Designing an antibody Fv against a bacterial plasmid stabilization protein

The surface this antibody covers on its target, a bacterial plasmid stabilization protein, is mostly helical, with a short piece of strand. It mixes exposed hydrophobic side chains with acidic and basic ones. Every structure and every effect on binding described here is computed, not measured.

Target sequence: MKIVFKDTFVSRLENQIDFIAQNNPINARKFKNELFNLIKEIPFYPRKHRKSIWYDNEDIRDLIFKGYTIVYRINKTTIEIFGFVKYQQSPD

Starting Fv: VH: QITLKESGPTLVKPTQTLTLTCTVSGFLSILVQIHWIRQPPGKALEWLGVIRLNTMNKYNAAFMSRLTITKDNSKNQVVLTMNNMDPVDTATYYCARNTLFDDPTLYWGQGTLVTVSS VL: DIQMTQSPSSLSASVGDRVTITCKASQDLDNALAWYQQKPGKAPKLLIYDASNKQTGVPDRFSGSGYGTDFTFTISSLQPEDIATYFCQQDYSGKLTFGQGTKLEIK

Structure prediction before any mutation:
């Protein structure tokens, strides 16, 4: 399965990395690298993470990372990463 | 596989505006970031700036007042515009790419020499 | 902004020699440092990333080490084709900084 990143996820992640990096570039890089390692594992175990609390759909999952929720969809040939949220914001 | 090629004028007169184009061939992921970097003859590399998805650009403060990086979505091109060129701006100009998750790794275009002279 | 101090600025060595180049950063980089080779008239080529990881296709004689502010690049046995300028590069908050380079020549 191939990983596909959506615009809103990438934009929100870049903003969070930039925010962390203002005071702690090392932690910003760690945050990014650790998250990417978790995302790379999704195609091997697509249903490992819980069903999304935002959607009534078994193919939409929530990966919890350091107080953030990464929301993804399991498609036939792809894993679509589309949400990046903290607190009770909409994932899209 | 992604490849990069710089194109534009090789000679520019002082005070003129330089426009260079970086043409990206191959599949362009939304994770890709495009940098402009220059090297004056016999001198160190100088980072000029980067364009990211959704136009969140960063620039070197030393060049910020006369430098713009834009993206032409229809042509897979990234454009460097640099105003008020001076002979000290004579350099080889490179575009280079990384991806969001592969910092600080850069993959470079071939470069293009720009001479600023009367 | 982070300053990168690279030494030496030039180096002359014989084929088969061990060559060592250093970079010092003004701030802690953890392992976020890359090493490049640039041959005359050519674009830089990535050799080492994350301080110590060799890029695919790079000969075993090239290596990197270091952590924090002090980084070392080594050619274990210099070959004639290794004539080039070598430099370090870091990424600080999406802004790049390069070392001034080390010009390597064969005696």
């Amino acid at each position: 399965m191939k990983i596909v990143f959506k615009d809103t996820f990438v934009s929100r992640l870049e903003n969070q990395i930039d925010f962390i990096a203002q005071n702690n570039p090392i932690n910003a890089r760690k945050f990014k690298n650790e998250l990417f390692n978790l995302i790379k594992e999704i195609p091997f175990y697509p249903r490992k993470h819980r069903k999304s609390i935002w959607y009534d759909n078994e193919d939409i999952r929530d990966l919890i990372f350091k107080g953030y929720t990464i929301v993804y969809r399991i498609n036939k040939t792809t894993i679509e990463i589309f949400g990046f949220v903290k607190y009770q914001q909409s994932p899209d | 596989q992604i490849t990069l090629k710089e194109s534009g004028p090789t000679l520019v007169k002082p005070t003129q505006t330089l426009t260079l184009t970086c043409t990206v061939s191959g599949f362009l992921s939304i994770l890709v970031q495009i940098h402009w970097i220059r090297q004056p003859p016999g001198k160190a590399l100088e980072w000029l700036g980067v364009i990211r998805l959704n136009t969140m650009n960063k620039y070197n403060a030393a060049f910020m007042s006369r430098l713009t990086i834009t993206k032409d979505n229809s042509k897979n091109q990234v454009v460097l515009t640099m105003n008020n060129m001076d002979p000290v701006d004579t350099a080889t100009y490179y575009c280079a790419r990384n991806t969001l998750f592969d910092d600080p790794t850069l993959y470079w275009g071939q470069g293009t020499l720009v001479t600023v002279s009367s | 902004d982070i300053q990168m101090t690279q030494s030496p600025s030039s180096l002359s060595a014989s084929v088969g020699d061990r060559v060592t180049i250093t970079c010092k950063a003004s701030q802690d980089l953890d392992n976020a440092l890359a090493w490049y080779q640039q041959k005359p008239g050519k674009a830089p080529k990535l050799l080492i990333y994350d301080a110590s990881n060799k890029q695919t296709g790079v000969p075993d004689r090239f290596s990197g080490s270091g952590y924090g502010t002090d980084f070392t690049f080594t050619i274990s046995s210099l070959q004639p084709e290794d004539i080039a300028t070598y430099f370090c590069q870091q990424d600080y908050s999406g802004k790049l900084t390069f070392g001034q380079g080390t010009k390597l020549e064969i005696k």

H: and L: mark the binder's heavy and light chains, and residues without a prefix belong to the target. Numbering is sequential along each chain, not an antibody scheme. Each step modifies the incumbent, the best design so far, and is compared with it.

Step 1 is L:N31D in CDR-L1, where L:Asn31 hydrogen-bonds to Arg29. The prediction is about level, and the starting design stays the incumbent. The aspartate forms a salt bridge with Arg29, but the cost of desolvating a charge may cancel the benefit.

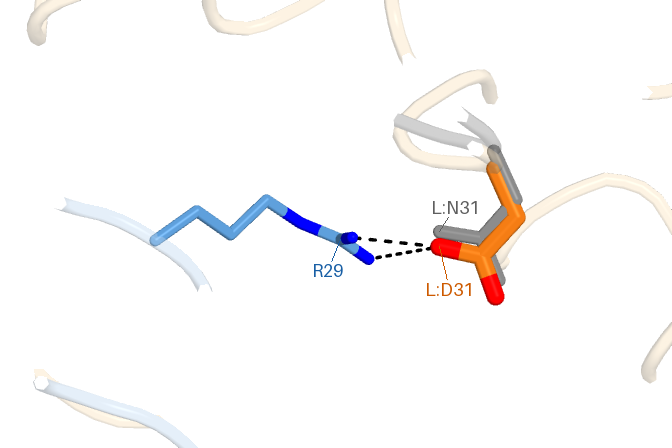
L:N31D beside Arg29, with the old side chain gray, the new one orange and target residues blue. Each close-up shows one of several predicted models, with close polar atoms joined by dashes; the text goes by what most predictions agree on, which may be fewer bonds.

Step 2, H:D103P, replaces a CDR-H3 aspartate that forms a salt bridge with Lys32. Predicted binding is essentially unchanged, so the aspartate stays. Proline makes no lasting target contact, which suggests that this salt bridge contributes little.

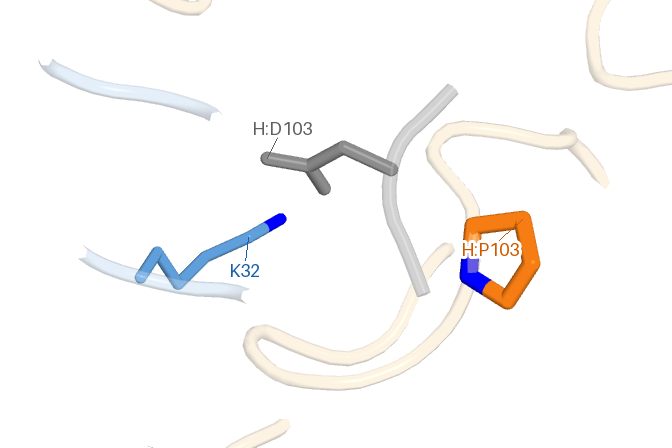
H:D103P with Lys32.

Step 3 is H:L53A + H:T55A in CDR-H2. H:Leu53 rests against Asp7 and Val10, while H:Thr55 has no consistent partner. The pair comes out ahead in the prediction and becomes the incumbent. H:Ala53 keeps Val10 and gains a backbone hydrogen bond to Glu14. Its neighbor H:Asn54 now lies against Glu14, makes a backbone hydrogen bond to it and hydrogen-bonds to Asn15, while H:Ile30 loses Lys6. Less bulk probably lets the loop settle against the helix, though this step alone cannot divide the credit.

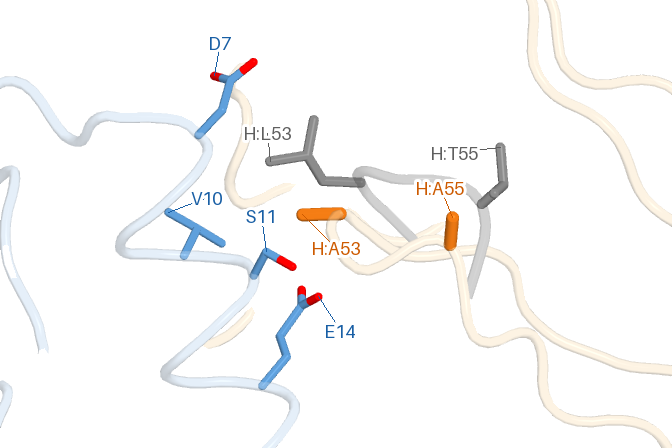
H:L53A + H:T55A with Asp7, Val10, Ser11 and Glu14.

Step 4 is H:I30H + H:F101W. H:Ile30 in CDR-H1 touches Phe5, Asp7 and Val10, and H:Phe101 in CDR-H3 sits among Phe5, Leu13, Lys32 and Phe36. The result is a poorer predicted binder. Histidine hydrogen-bonds to Asp7 but gives up Phe5 and Val10. Tryptophan keeps the phenylalanines and trades Leu13 and Lys32 for Lys40. Lost hydrophobic packing at either position could be responsible.

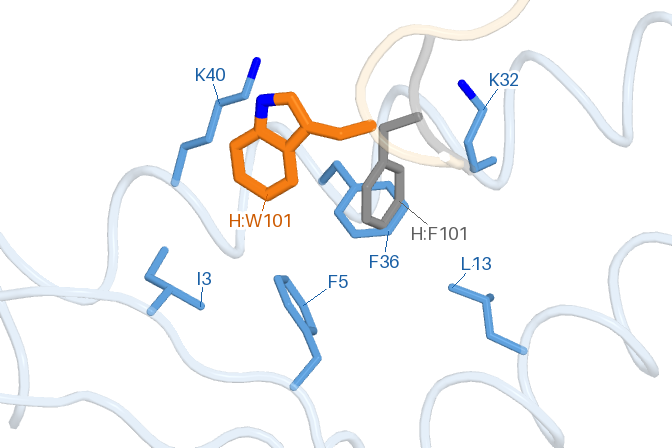
H:F101W with Phe5, Leu13, Lys32, Phe36 and Lys40.

Step 5, H:K58N + H:F101E, replaces the same phenylalanine along with a CDR-H2 lysine that pairs with Asp18. This variant falls behind in the prediction. H:Asn58 has no stable contact, and H:Glu101 touches only Phe36, which H:Leu31 and H:Leu100 now also reach. The cause may be the missing salt bridge, a carboxylate on a hydrophobic patch, or both.

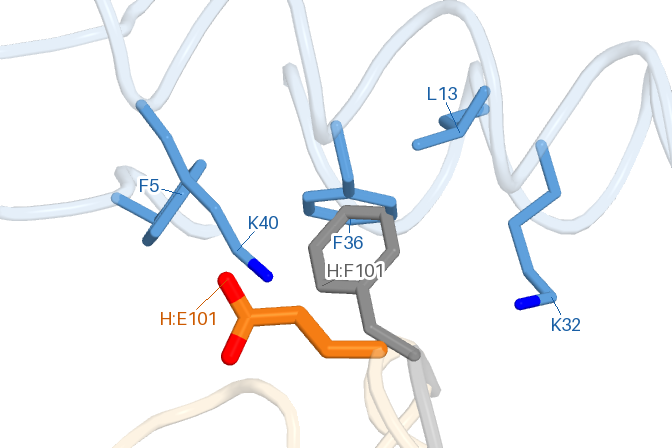
H:F101E with Phe5, Leu13, Lys32, Phe36 and Lys40.

Step 6 tries L:Y92L in CDR-L3, where the tyrosine leans on Pro25. The prediction is roughly a tie, and the incumbent holds. Leucine touches Ile26 and Arg29 as well as Pro25, so its broader contact perhaps just makes up for the lost ring.

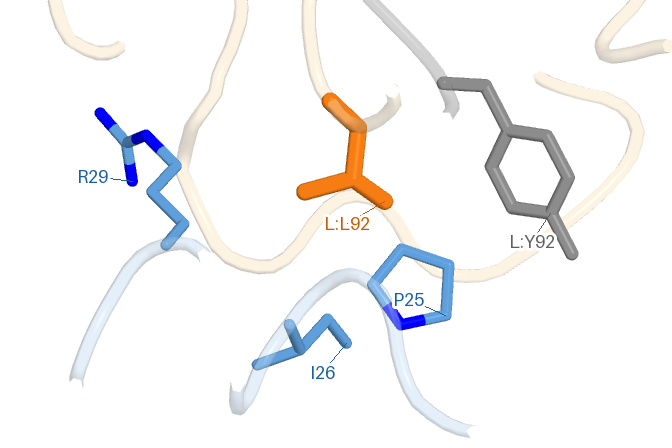
L:Y92L with Pro25, Ile26 and Arg29.

Step 7 is H:R52Y + L:D28Y. H:Arg52 in CDR-H2 forms a salt bridge with Asp18, and L:Asp28 in CDR-L1 lies against Ile26. This is a far poorer predicted binder. The complex cannot be placed reliably, so there are no new contacts to interpret. Losing the charge pair is a plausible cause, but either tyrosine could contribute.

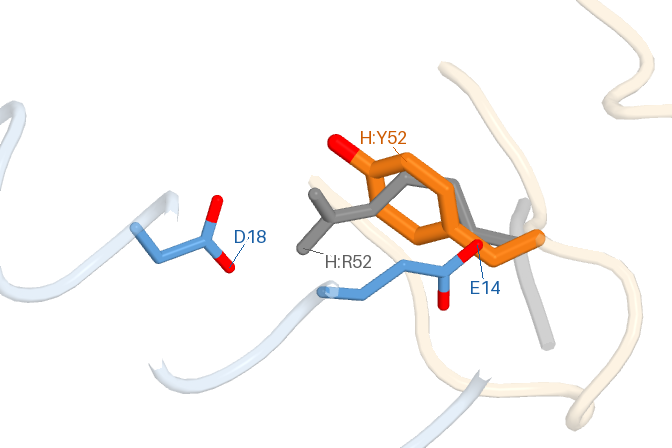
H:R52Y with Glu14 and Asp18, the variant overlaid on the earlier design's pose.

Step 8, H:A53L, restores leucine where alanine touches Val10 and makes a backbone hydrogen bond to Glu14. It comes out behind in the prediction. The leucine finds no steady partner, and H:Asn54 loses its hold on Glu14 and Asn15, although H:Ile30 regains Lys6 and H:Ala55 reaches Glu14. Because H:Ala55 is still present, this isolates the value of H:Ala53, whose small size probably lets the loop make its hydrogen bonds.

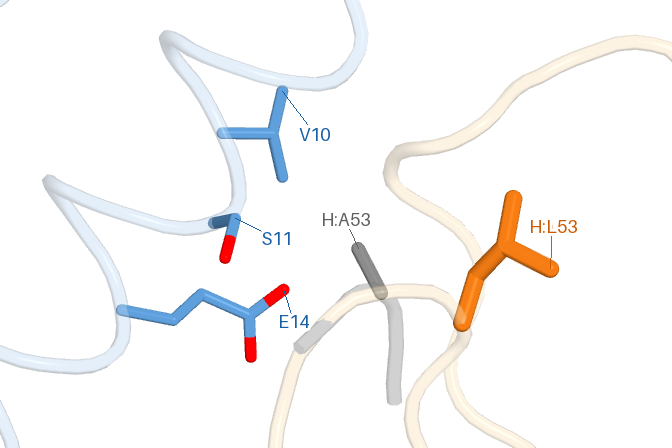
H:A53L with Val10, Ser11 and Glu14.

Step 9, L:N31Y, returns to the asparagine that hydrogen-bonds to Arg29. Predicted binding is poorer. Tyrosine loses that bond and only grazes Asn33. Since aspartate is tolerated here, the position seems to suit a short polar group that can engage the arginine.

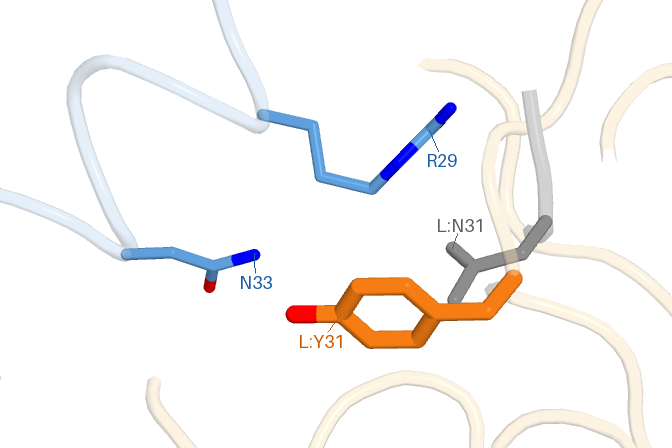
L:N31Y with Arg29 and Asn33.

Step 10 is H:R52L, changing only the arginine paired with Asp18. It lands far behind in the prediction. Leucine rests on Glu14 and H:Asn54 gains a hydrogen bond there, but the salt bridge is gone and H:Ala53 leaves Val10. Hydrophobic contact apparently cannot stand in for a positive charge on this acidic stretch.

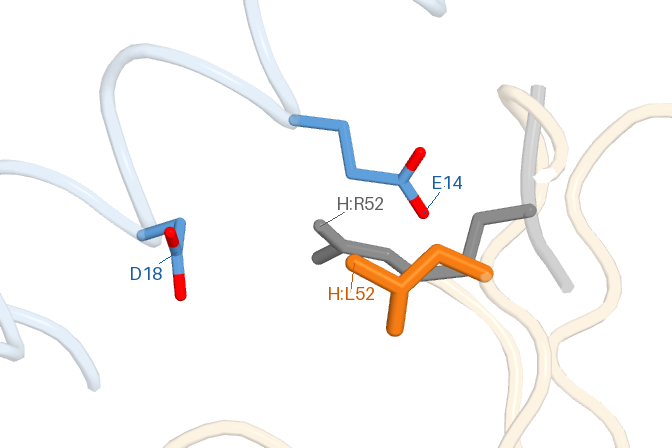
H:R52L with Glu14 and Asp18.

Step 11 is H:N54V + L:D50I. H:Asn54 touches Ser11 and has hydrogen bonds to Glu14 and Asn15, while L:Asp50 in CDR-L2 forms a salt bridge with Arg29. Together the replacements give a poorer predicted binder. Valine retains only Ser11, and isoleucine just brushes Arg29. H:Ala55 reaches Glu14, but H:Ala53 loses it along with Val10. Polar interactions disappear at both sites, and either loss could explain the result.

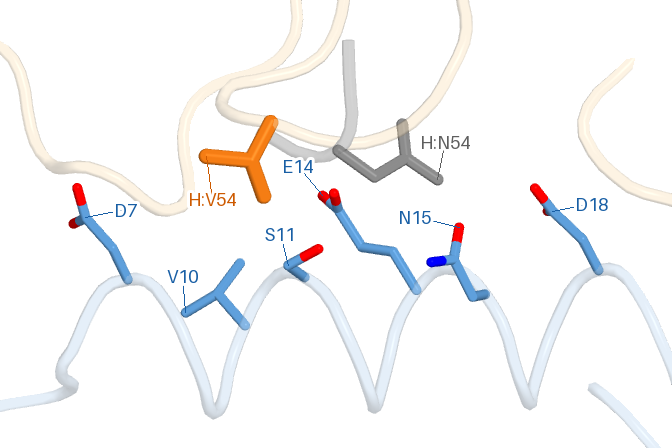
H:N54V with Val10, Ser11, Glu14 and Asn15.

Step 12, L:S93F, replaces a CDR-L3 serine in faint contact with Ala21 and Pro25. The variant trails the incumbent in the prediction. Yet phenylalanine spreads across Ile17, Ala21, Pro25, Ala28 and Arg29, and L:Tyr92 gains a hydrogen bond to the backbone of Ala21. The contacts do not explain this outcome.

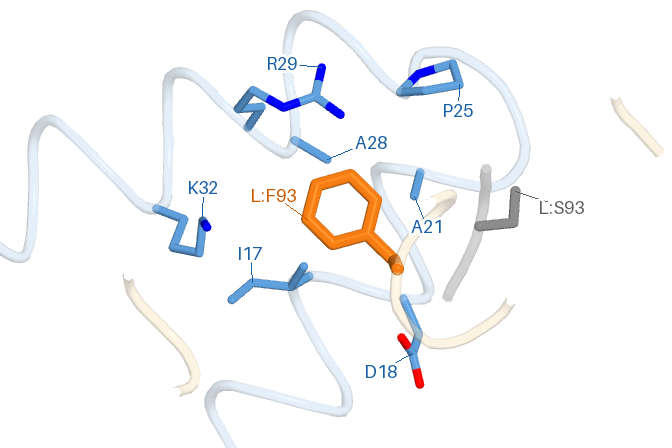
L:S93F with Ile17, Ala21, Pro25, Ala28 and Arg29, the old binder overlaid on the new pose.

Step 13 is H:F101Y + L:N31L, changing the ring that meets Phe5, Leu13, Lys32 and Phe36 and the asparagine bonded to Arg29. The prediction puts it behind. Like tryptophan, tyrosine exchanges Leu13 and Lys32 for Lys40, while H:Leu100 picks up Phe36. L:Leu31 makes no lasting contact, and L:Asp30 loses Ile26. The missing bond to Arg29 may matter, as in step 9, but the shifted ring could too.

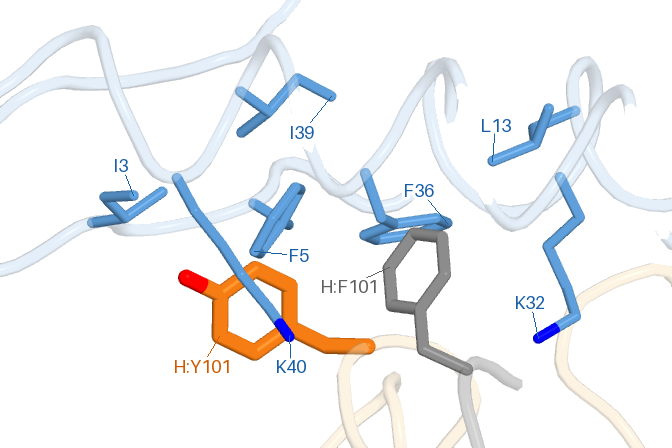
H:F101Y with Phe5, Leu13, Lys32, Phe36 and Lys40.

Step 14, H:R52F, puts an aromatic ring in place of the arginine that pairs with Asp18. Predicted binding is much poorer, and no trustworthy arrangement of the complex emerges. Tyrosine, leucine and phenylalanine all remove the charge, which points to this salt bridge as an anchor.

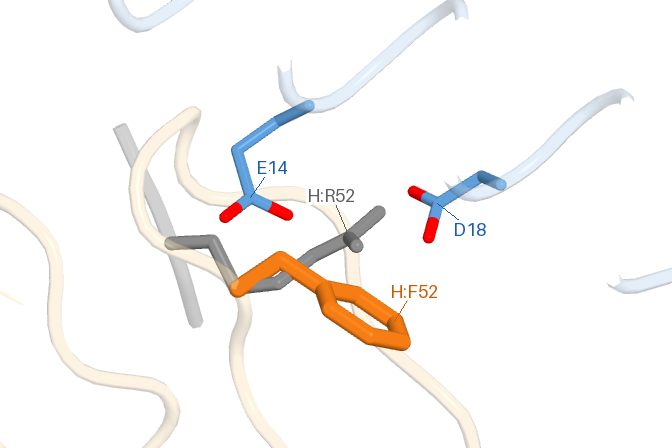
H:R52F with Glu14 and Asp18.

Step 15 is H:N54H, at the asparagine contacting Ser11, Glu14 and Asn15. It runs about even in the prediction and is not carried forward. Histidine lies against Asp7, Val10 and Ser11, dropping Asn15 but keeping the backbone hydrogen bond to Glu14. H:Ala55 adds its own backbone bond to Glu14, while H:Ala53 loses Val10. Holding Glu14, which the valine at this position does not do, may matter more than holding Asn15.

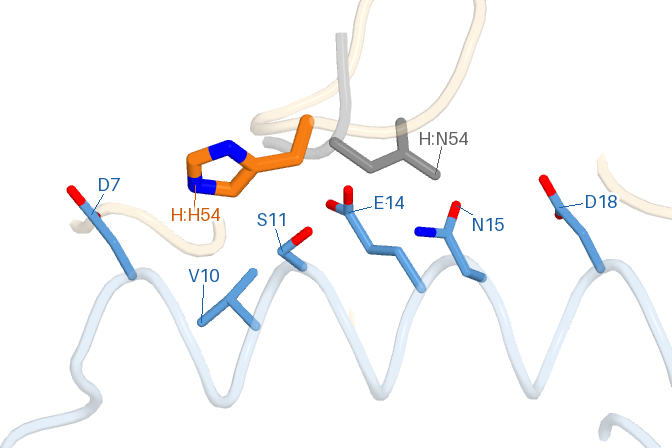
H:N54H with Asp7, Val10, Ser11, Glu14 and Asn15.

Step 16, H:F101S, puts serine in place of the ring lying among Phe5, Leu13, Lys32 and Phe36. It is a better predicted binder and becomes the incumbent. Serine touches only Phe36, but H:Leu31 and H:Leu100 now reach that residue too, and H:Asp102 gains a backbone hydrogen bond to Lys32. H:Leu100 leaves Glu14, and H:Asp103 loses the Lys32 salt bridge that looks dispensable in step 2. A small, neutral residue may let CDR-H3 reseat itself. The leucine contacts alone are a doubtful explanation, since the glutamate variant has them too. The new backbone bond appears only with serine, although the other substitutions here each come with a second replacement.

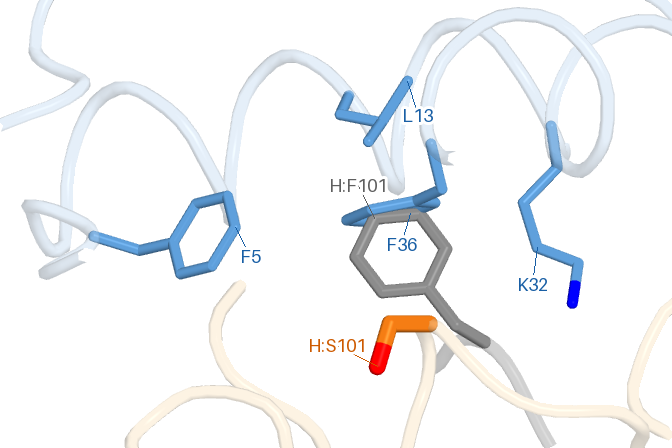
H:F101S with Phe5, Leu13, Lys32 and Phe36.

The best design overall carries H:L53A + H:T55A + H:F101S. It is a better predicted binder than the start, and its interface is modelled with confidence.

Final Fv: VH: QITLKESGPTLVKPTQTLTLTCTVSGFLSILVQIHWIRQPPGKALEWLGVIRANAMNKYNAAFMSRLTITKDNSKNQVVLTMNNMDPVDTATYYCARNTLSDDPTLYWGQGTLVTVSS VL: DIQMTQSPSSLSASVGDRVTITCKASQDLDNALAWYQQKPGKAPKLLIYDASNKQTGVPDRFSGSGYGTDFTFTISSLQPEDIATYFCQQDYSGKLTFGQGTKLEIK

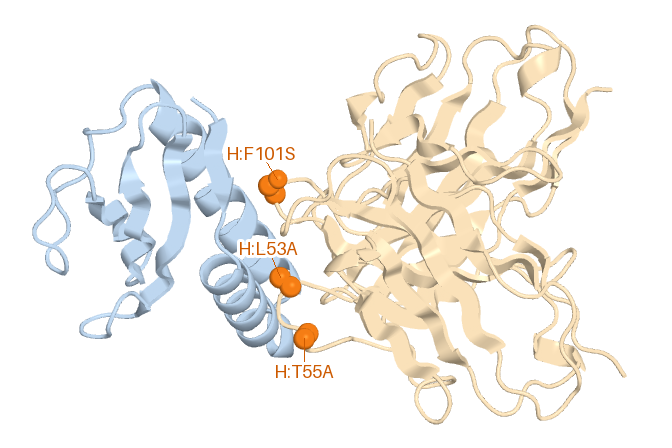
The whole final complex, with the target pale blue, the binder pale orange and side chains that differ from the start as orange spheres.

Against this target, the predictions most strongly favor keeping H:Arg52 opposite Asp18, where H:Lys58 also supplies a positive charge. Next to it they favor a small H:Ala53 and a polar neighbor, H:Asn54 or H:His54, that preserves backbone hydrogen bonding to Glu14. The hydrophobic patch of Phe5, Val10 and Phe36 is covered by H:Ile30, H:Leu31 and H:Leu100, with small, neutral H:Ser101 preferred over phenylalanine. Arg29 appears to want short polar or acidic partners: in the final model it hydrogen-bonds to L:Asn31 and forms salt bridges with L:Asp30, L:Asp50 and H:Asp103.

The predictions disfavor hydrophobic or aromatic replacements for H:Arg52 and L:Asn31, and added bulk at H:Ala53 or L:Ser93, even where the larger side chain touches more of the target.